A nanobody against a Bacteroidota response regulator

The target is a response regulator from Bacteroidota, or possibly one domain of it: MRTILLLEDDDAIREVIHLILEEENYNVISFRTVSDFSERDKSINADLFLLDVMLPDGSGLDVCEQIKSVQSTPILVMSAHASLKDIQSKCRPSNFIQKPFDIENLLKQIKAHLVQ

The binder is a nanobody, and it starts as: EVQLVESGGGVVQPGGSLRLSCAASGFTFSSRIMYWYRQAAGIERELIAAISSSGNTRYVDSVKGRFTISRDNSENTMYLQMNSLRAEDTGLYYCATLENVNLYTVAKYWGQGTLVTVSS

Predicted starting complex, target first:
Amino acid sequence: MRTILLLEDDDAIREVIHLILEEENYNVISFRTVSDFSERDKSINADLFLLDVMLPDGSGLDVCEQIKSVQSTPILVMSAHASLKDIQSKCRPSNFIQKPFDIENLLKQIKAHLVQ
Amino acid sequence: EVQLVESGGGVVQPGGSLRLSCAASGFTFSSRIMYWYRQAAGIERELIAAISSSGNTRYVDSVKGRFTISRDNSENTMYLQMNSLRAEDTGLYYCATLENVNLYTVAKYWGQGTLVTVSS
Repeated sequence: MRTILLLEDDDAIREVIHLILEEENYNVISFRTVSDFSERDKSINADLFLLDVMLPDGSGLDVCEQIKSVQSTPILVMSAHASLKDIQSKCRPSNFIQKPFDIENLLKQIKAHLVQ
Repeated sequence: EVQLVESGGGVVQPGGSLRLSCAASGFTFSSRIMYWYRQAAGIERELIAAISSSGNTRYVDSVKGRFTISRDNSENTMYLQMNSLRAEDTGLYYCATLENVNLYTVAKYWGQGTLVTVSS
């Protein structure tokens, strides 16, 4: 079972994404803030990170940069307003997902980065 | 056509309990993710709980541990058991489902709502 770490501060969006990914047989661990994410149990092996850009206590792009400094795990970044160029200049995620998006596209992106 | 009818709302004292029901028709209930939302006066509807077709459940933090969502696919009915009710739980409660799988248009179909009033 593949493990996805989700960082999203909106309660509704976070809980719905969590539920849908569980339905697809992923193990999901979700976080509301950069701080909670940073204090996570690092013994958990993540197969993919799913990060929102706008968080109450920081930026998902800084989190992306930090993750890439220590591991090669796929990172998908979700943003309403960031251009691909802006995201790539701060962090080079595996892909970028522009909000609003449908769940089929999200699942397709996740599957594409976990098929190996 | 999709129809959702909520019932079970009422007036209860703080610490009390209520059980809401949502009767569904016009779609394949057993294959749909179902949602409970609530709306306090002057505030937009907010998600409070969701239940998947396989029975997995998620809750927002404000109701976790106090509310339980459940479904009976043979009766095309969803339930919300609300315990340890608080004044801030007062509002109009809606059941909902979506037509397509678009996260940002999650609740495309709504019932008329059932009113819950928590007052001393």

The site centres on a target helix running from D11 to E23, where hydrophobic I13, V16, I17, L19 and I20 lie among acidic E15, E22 and E23. Beside it is a target loop carrying K99, P100 and F101. The nanobody meets the helix with its CDR loops and some framework, while CDR3 also reaches the target loop.

Numbering runs sequentially along each chain and follows no antibody scheme. Every structure and every effect on binding here comes from computation, with nothing measured.

1. We begin with R58I in CDR2, which is predicted to destabilize the complex greatly. The binder's R58 forms a salt bridge with target E15, hydrogen bonds to H18 and lies against L19. Isoleucine offers neither charge nor a side-chain hydrogen bond, which may be why this mutant cannot be placed reliably on the target. We keep the starting design.

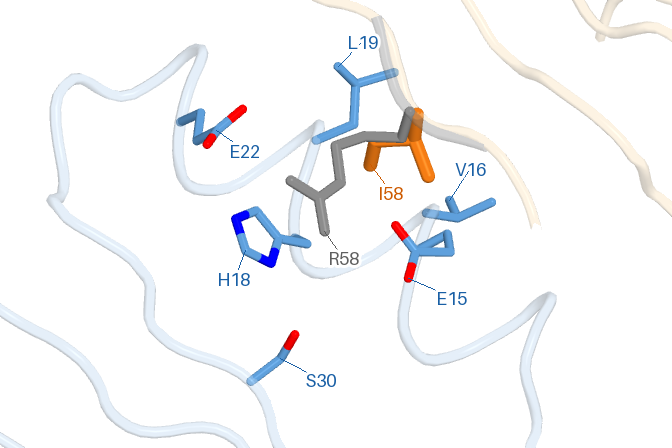
R58I is overlaid on the earlier pose near target E15, H18 and L19, with the old side chain gray, the new one orange and the target's residues blue. These views use one predicted model apiece and draw its polar contacts as dashes; the text goes by what most predictions agree on, which may be fewer bonds.

2. Next comes L98S in CDR3, and predicted affinity is higher. Neither leucine nor serine makes a lasting contact with the target, so contacts at this position don't explain the gain. A smaller, polar residue might let CDR3 settle differently. This becomes the best design so far, and L98S is carried forward.

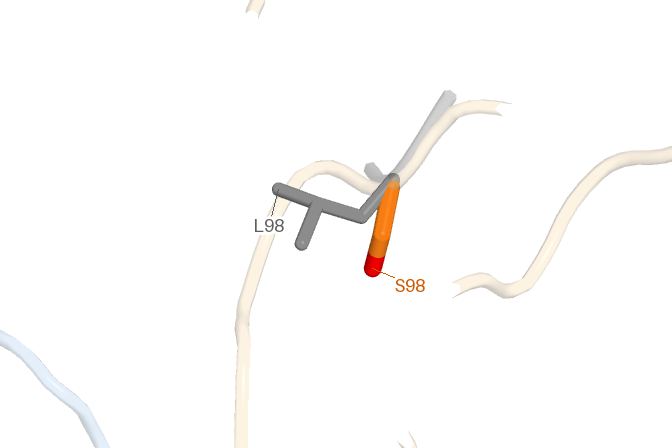
L98S is shown with no target residue near enough to draw.

3. Y59F/N102D leaves predicted affinity about the same. In CDR2, either aromatic ring at position 59 only grazes target E15. In CDR3, N102 brushes target P100 and F101, and the aspartate brushes only F101. Binder L103 also loses its contact with target I13, at no evident net cost. Both mutated positions seem peripheral, and neither change is kept.

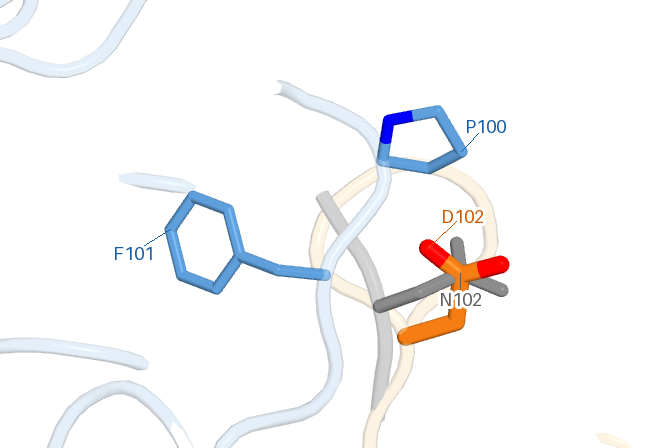
The binder's N102D appears beside target P100 and F101.

4. With S52R/R58Q, both in CDR2, predicted affinity is far lower. The small S52 sits against target L19 and hydrogen bonds to E23. Arginine might seem a natural partner for that glutamate, but it may be too large for the space, while glutamine at 58 gives up the charge that pairs with target E15. The mutant has no dependable docked arrangement, and we cannot divide the blame.

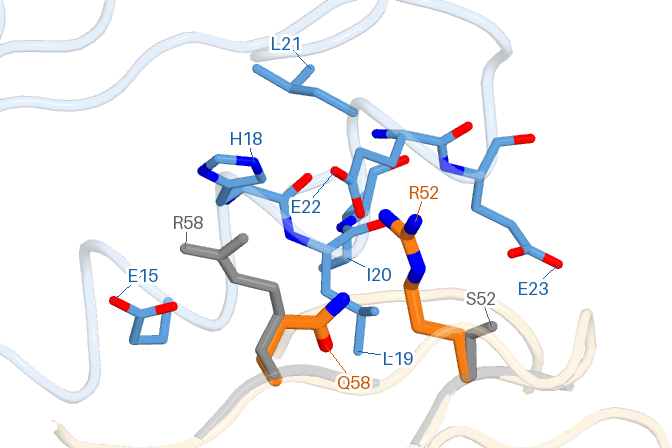
S52R/R58Q is superimposed on the earlier pose, facing target E15, H18, L19 and E23.

5. I33T/R58Y is predicted to destabilize the complex severely. In CDR1, I33 rests on target I20, and threonine would offer less hydrophobic surface there. Tyrosine at 58 is large and can hydrogen bond, but cannot form the salt bridge with target E15. These are inferences from the old contacts, since the mutant's position on the target is uncertain.

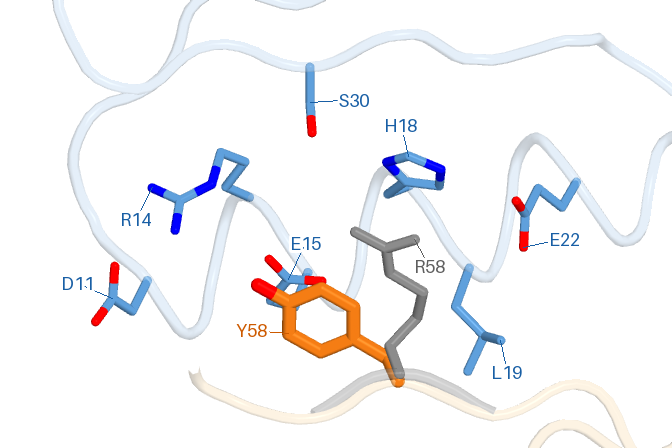
R58Y is laid over the earlier pose near target R14, E15, H18 and L19.

6. L103I, in CDR3, makes little difference to predicted affinity. The leucine nestles against target I13, I17 and F101, and isoleucine keeps these partners while adding V16. This hydrophobic patch appears to accept either shape, and an added contact need not bring a gain. Leucine stays.

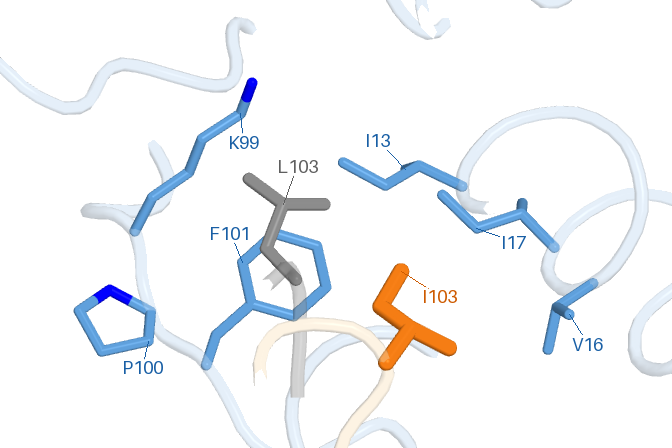
The binder's L103I is seen among target I13, V16, I17 and F101.

7. For N56D/V106Y, predicted affinity is lower. In CDR2, N56 hydrogen bonds to target E23, whereas aspartate loses that bond and puts a negative charge near target E22. In CDR3, V106 touches target V16, but tyrosine finds no consistent partner. Charge repulsion, the lost contacts or both could be responsible, and the pair is dropped.

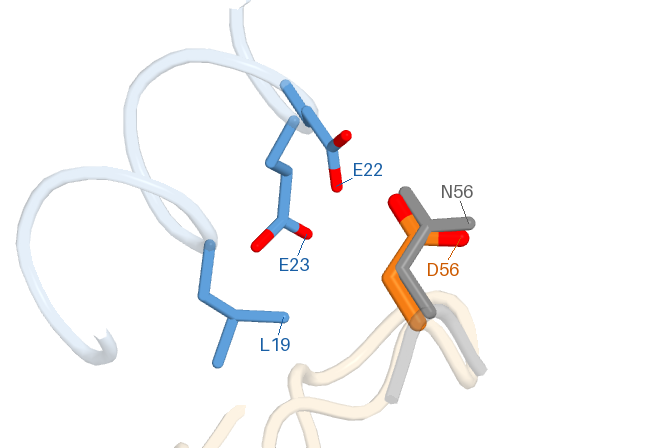
N56D is drawn with target L19, E22 and E23.

8. R58T/Y104M brings a large fall in predicted affinity. Threonine still touches target E15 and L19 and hydrogen bonds to E15, but the salt bridge and the H18 contacts are gone. In CDR3, Y104 lies against target K99 and P100, while methionine retains only P100. From this mutant alone, we cannot tell which loss matters.

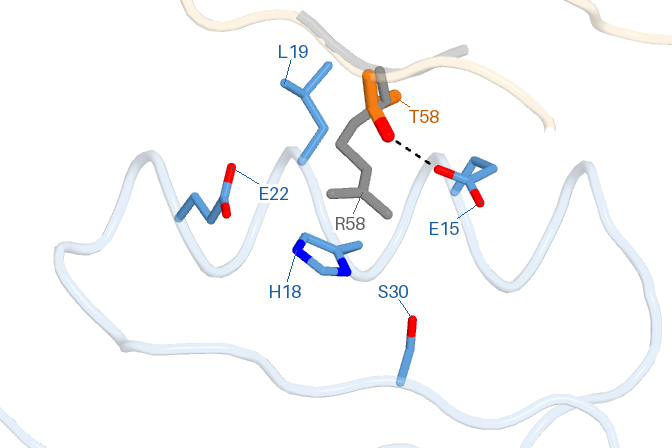
R58T is shown against target E15, H18 and L19.

9. Now take R58T by itself: predicted affinity is again far lower. As before, threonine reaches target E15 and L19 but misses H18. So this mutation is enough for a large loss, and the effect of Y104M remains unknown. A neutral hydrogen bond to E15 apparently cannot replace arginine's charge and reach.

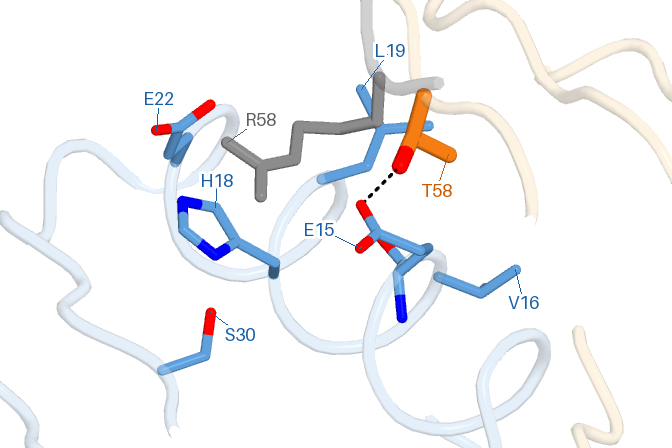
R58T appears alongside target E15, V16, H18 and L19.

10. Y104F is predicted to leave the complex about as stable as before. Phenylalanine lies against target K99 and P100 just as tyrosine does, suggesting that the ring does the work and the hydroxyl adds little. The best design so far keeps its tyrosine.

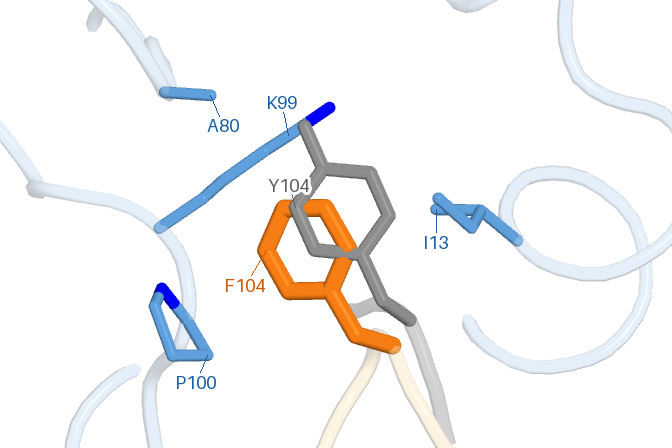
Y104F is viewed with target I13, A80, K99 and P100.

11. R58A/L103Y is predicted to destabilize the complex strongly. The new tyrosine looks well connected: it keeps leucine's hydrophobic partners, hydrogen bonds to target E8, D52 and K99, and pairs its backbone with that of F101. Alanine at 58, however, only skims target E15 and L19. Losing arginine plausibly dominates, and whether the tyrosine would help alone is left open.

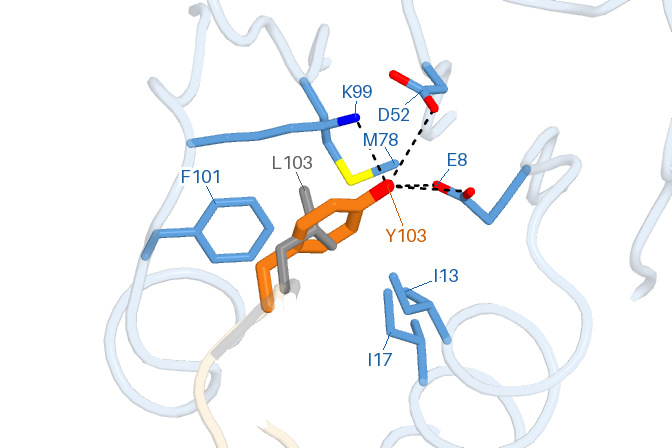
The binder's L103Y is surrounded by target E8, I13, I17, D52, K99 and F101.

12. Predicted affinity drops steeply with S52F/N56T. Both original CDR2 residues hydrogen bond to target E23. Phenylalanine's side chain cannot do so and, like arginine at 52, may crowd the helix near target L19. No trustworthy bound structure emerges, so that explanation is tentative.

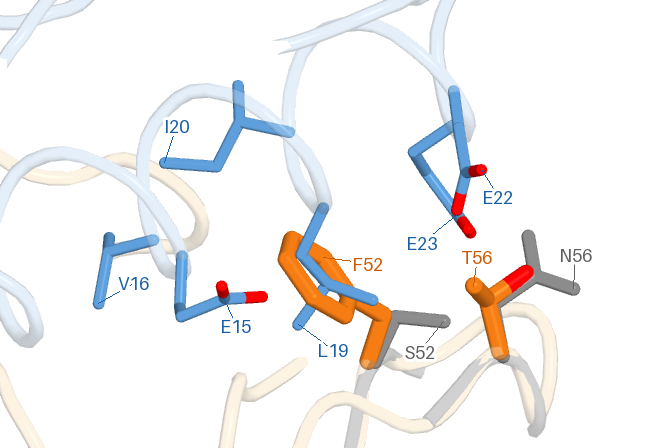
S52F/N56T is placed onto the earlier pose beside target L19, E22 and E23.

13. I33V/N56T lowers predicted affinity. Threonine at 56 preserves the hydrogen bond to target E23 and adds contact with L19. The shorter valine at 33 loses target I20 and merely brushes L19. Weaker hydrophobic packing at 33 is a reasonable suspect, although neither mutation is isolated here. Neither is kept.

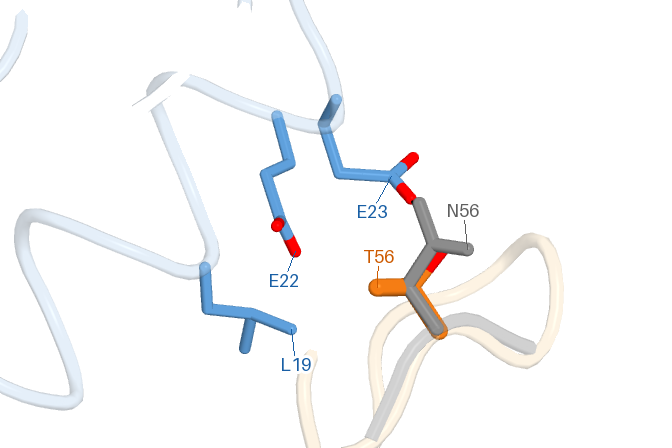
N56T sits near target L19, E22 and E23.

14. With L103F, predicted affinity is essentially unchanged. Phenylalanine holds on to target I13 but loses leucine's contacts with I17 and F101. Taken with L103I, this suggests a position that tolerates several sizeable hydrophobic shapes. The best design so far stands.

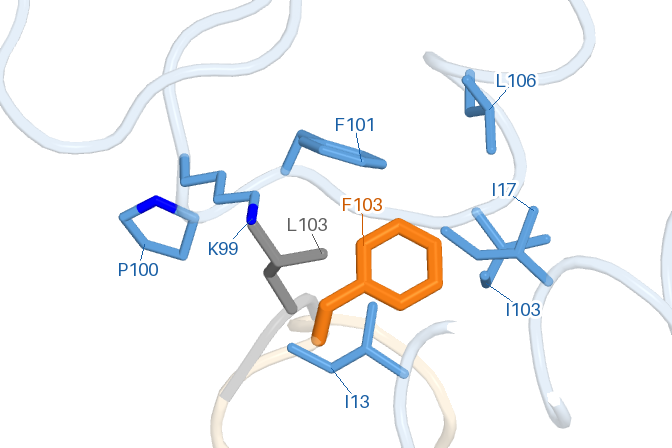
The binder's L103F is drawn with target I13, I17 and F101.

15. Y104V is predicted to destabilize the complex. Tyrosine lies along target K99 and P100, but valine makes no persistent contact. Since phenylalanine is tolerated, the likely need is for a ring's reach and broad surface, which suit proline and the aliphatic stem of lysine. Tyrosine stays.

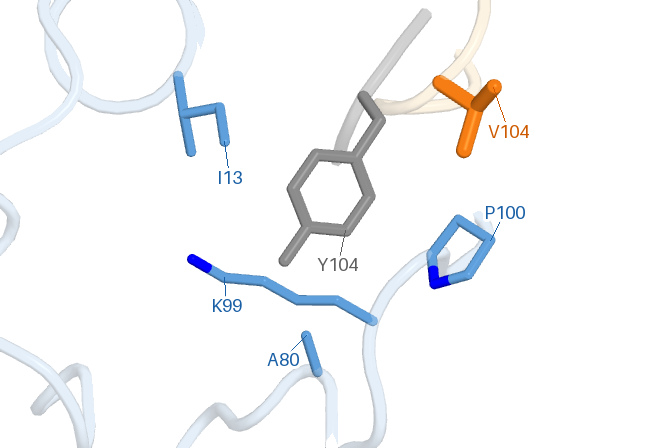
Y104V is pictured near target I13, A80, K99 and P100.

16. N56W/R58Q gives much lower predicted affinity. It replaces both the asparagine that bonds to target E23 and the arginine that engages E15 and H18. The mutant's placement is too uncertain for us to read new contacts. The result fits the other replacements of R58, though tryptophan's bulk may contribute too.

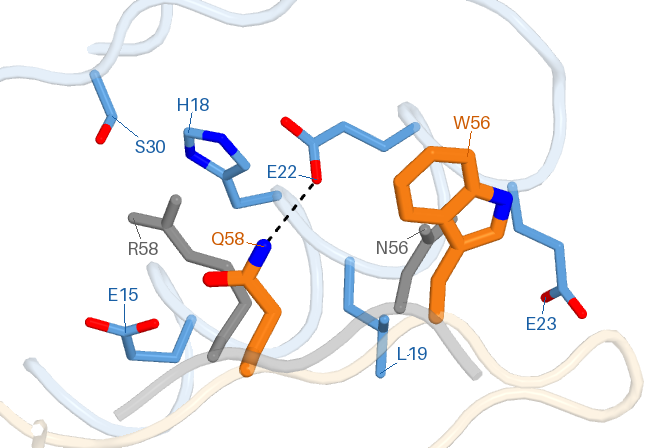
N56W/R58Q is shown with target E15, H18, L19 and E23.

17. In CDR3, N100I/L103S takes predicted affinity lower. Position 100 has no stable hold on the target with either side chain. Serine at 103 gives up leucine's packing against target I13, I17 and F101, leaving glancing contact with F101 and the target's own I103. Poorer coverage of this hydrophobic patch is the likelier cause, but N100I could act through the loop's shape. Both are discarded.

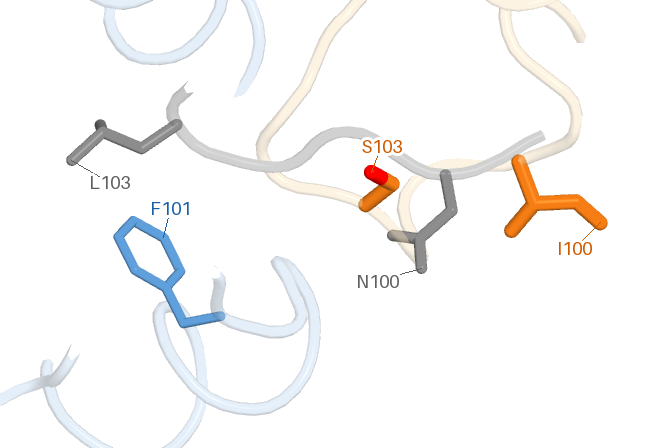
N100I/L103S appears near target F101, with the old binder overlaid on the new pose.

18. I33F/L103I is predicted to stabilize the complex. Phenylalanine at 33 keeps target I20 and extends to L19 and E23. Isoleucine at binder position 103 touches target I13, V16 and I17, giving up F101, and binder V101 loses its backbone hydrogen bond to target I103. Because L103I alone changes little, the gain probably comes from the ring covering more of the helix, alone or in concert with the isoleucine. Both mutations join L98S in the best design so far.

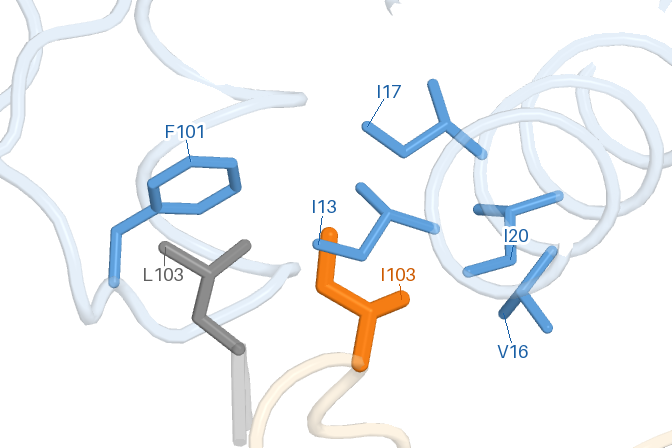
The binder's L103I is shown by target I13, V16, I17, I20 and F101, with the old binder superimposed on the new pose.

19. With N100S/A107P in CDR3, predicted affinity is higher. Neither position holds a contact with the target before or after, and binder I103 actually loses its packing against target I13 and V16. The contacts therefore don't account for the gain. Proline may restrict the loop helpfully, but we cannot credit either mutation separately. Both are kept.

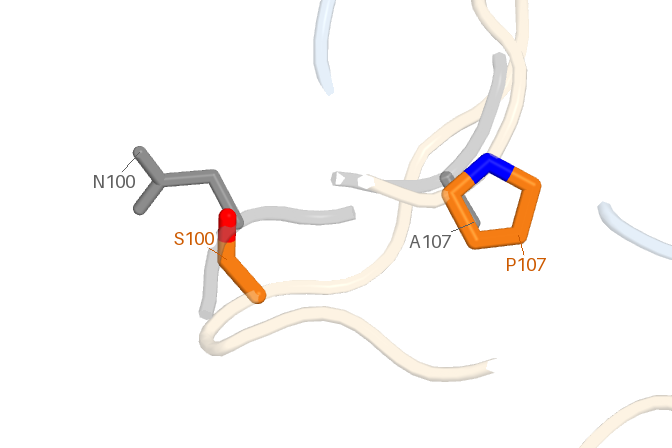
N100S/A107P is shown without target residues, as none lies close enough to draw.

The best design overall carries I33F/L98S/N100S/L103I/A107P. Its predicted affinity is far higher than the starting design's, and its interface is modelled with confidence.

Here is its sequence: EVQLVESGGGVVQPGGSLRLSCAASGFTFSSRFMYWYRQAAGIERELIAAISSSGNTRYVDSVKGRFTISRDNSENTMYLQMNSLRAEDTGLYYCATSESVNIYTVPKYWGQGTLVTVSS

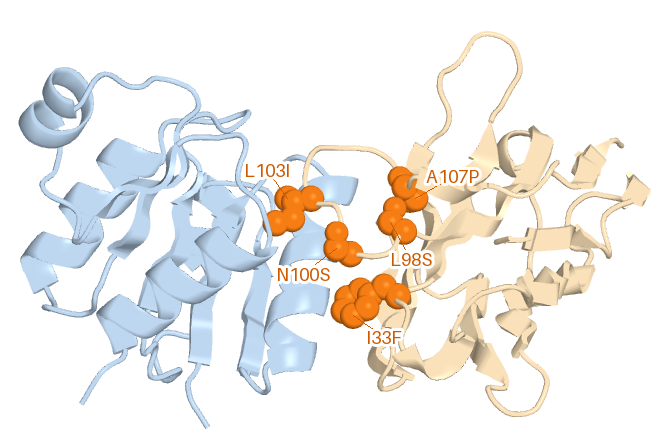
The whole final complex has the target in pale blue, the binder in pale orange and the side chains that differ from the start as orange spheres.

So what does this target want from a binder? Along the helix, the predictions favor arginine at binder position 58, pairing with target E15 and reaching H18 and L19. Every mutant that replaces it has far lower predicted affinity. They also favor keeping the small polar CDR2 residues S52, S53, S54 and N56, which hydrogen bond to target E23. Bulk at 52 and negative charge at 56 look worth avoiding, although that evidence comes from paired mutations.

For the hydrophobic surface, the predictions favor phenylalanine at binder position 33, across target L19 and I20, and an aromatic ring at 104, against target K99 and P100. Binder position 103 accepts leucine, isoleucine or phenylalanine. Mutants with smaller side chains at any of these positions have lower predicted affinity, though only Y104V shows this in isolation. Finally, the predictions favor S98 and the pair S100 and P107 in CDR3, which make no lasting target contact and may help by shaping the loop.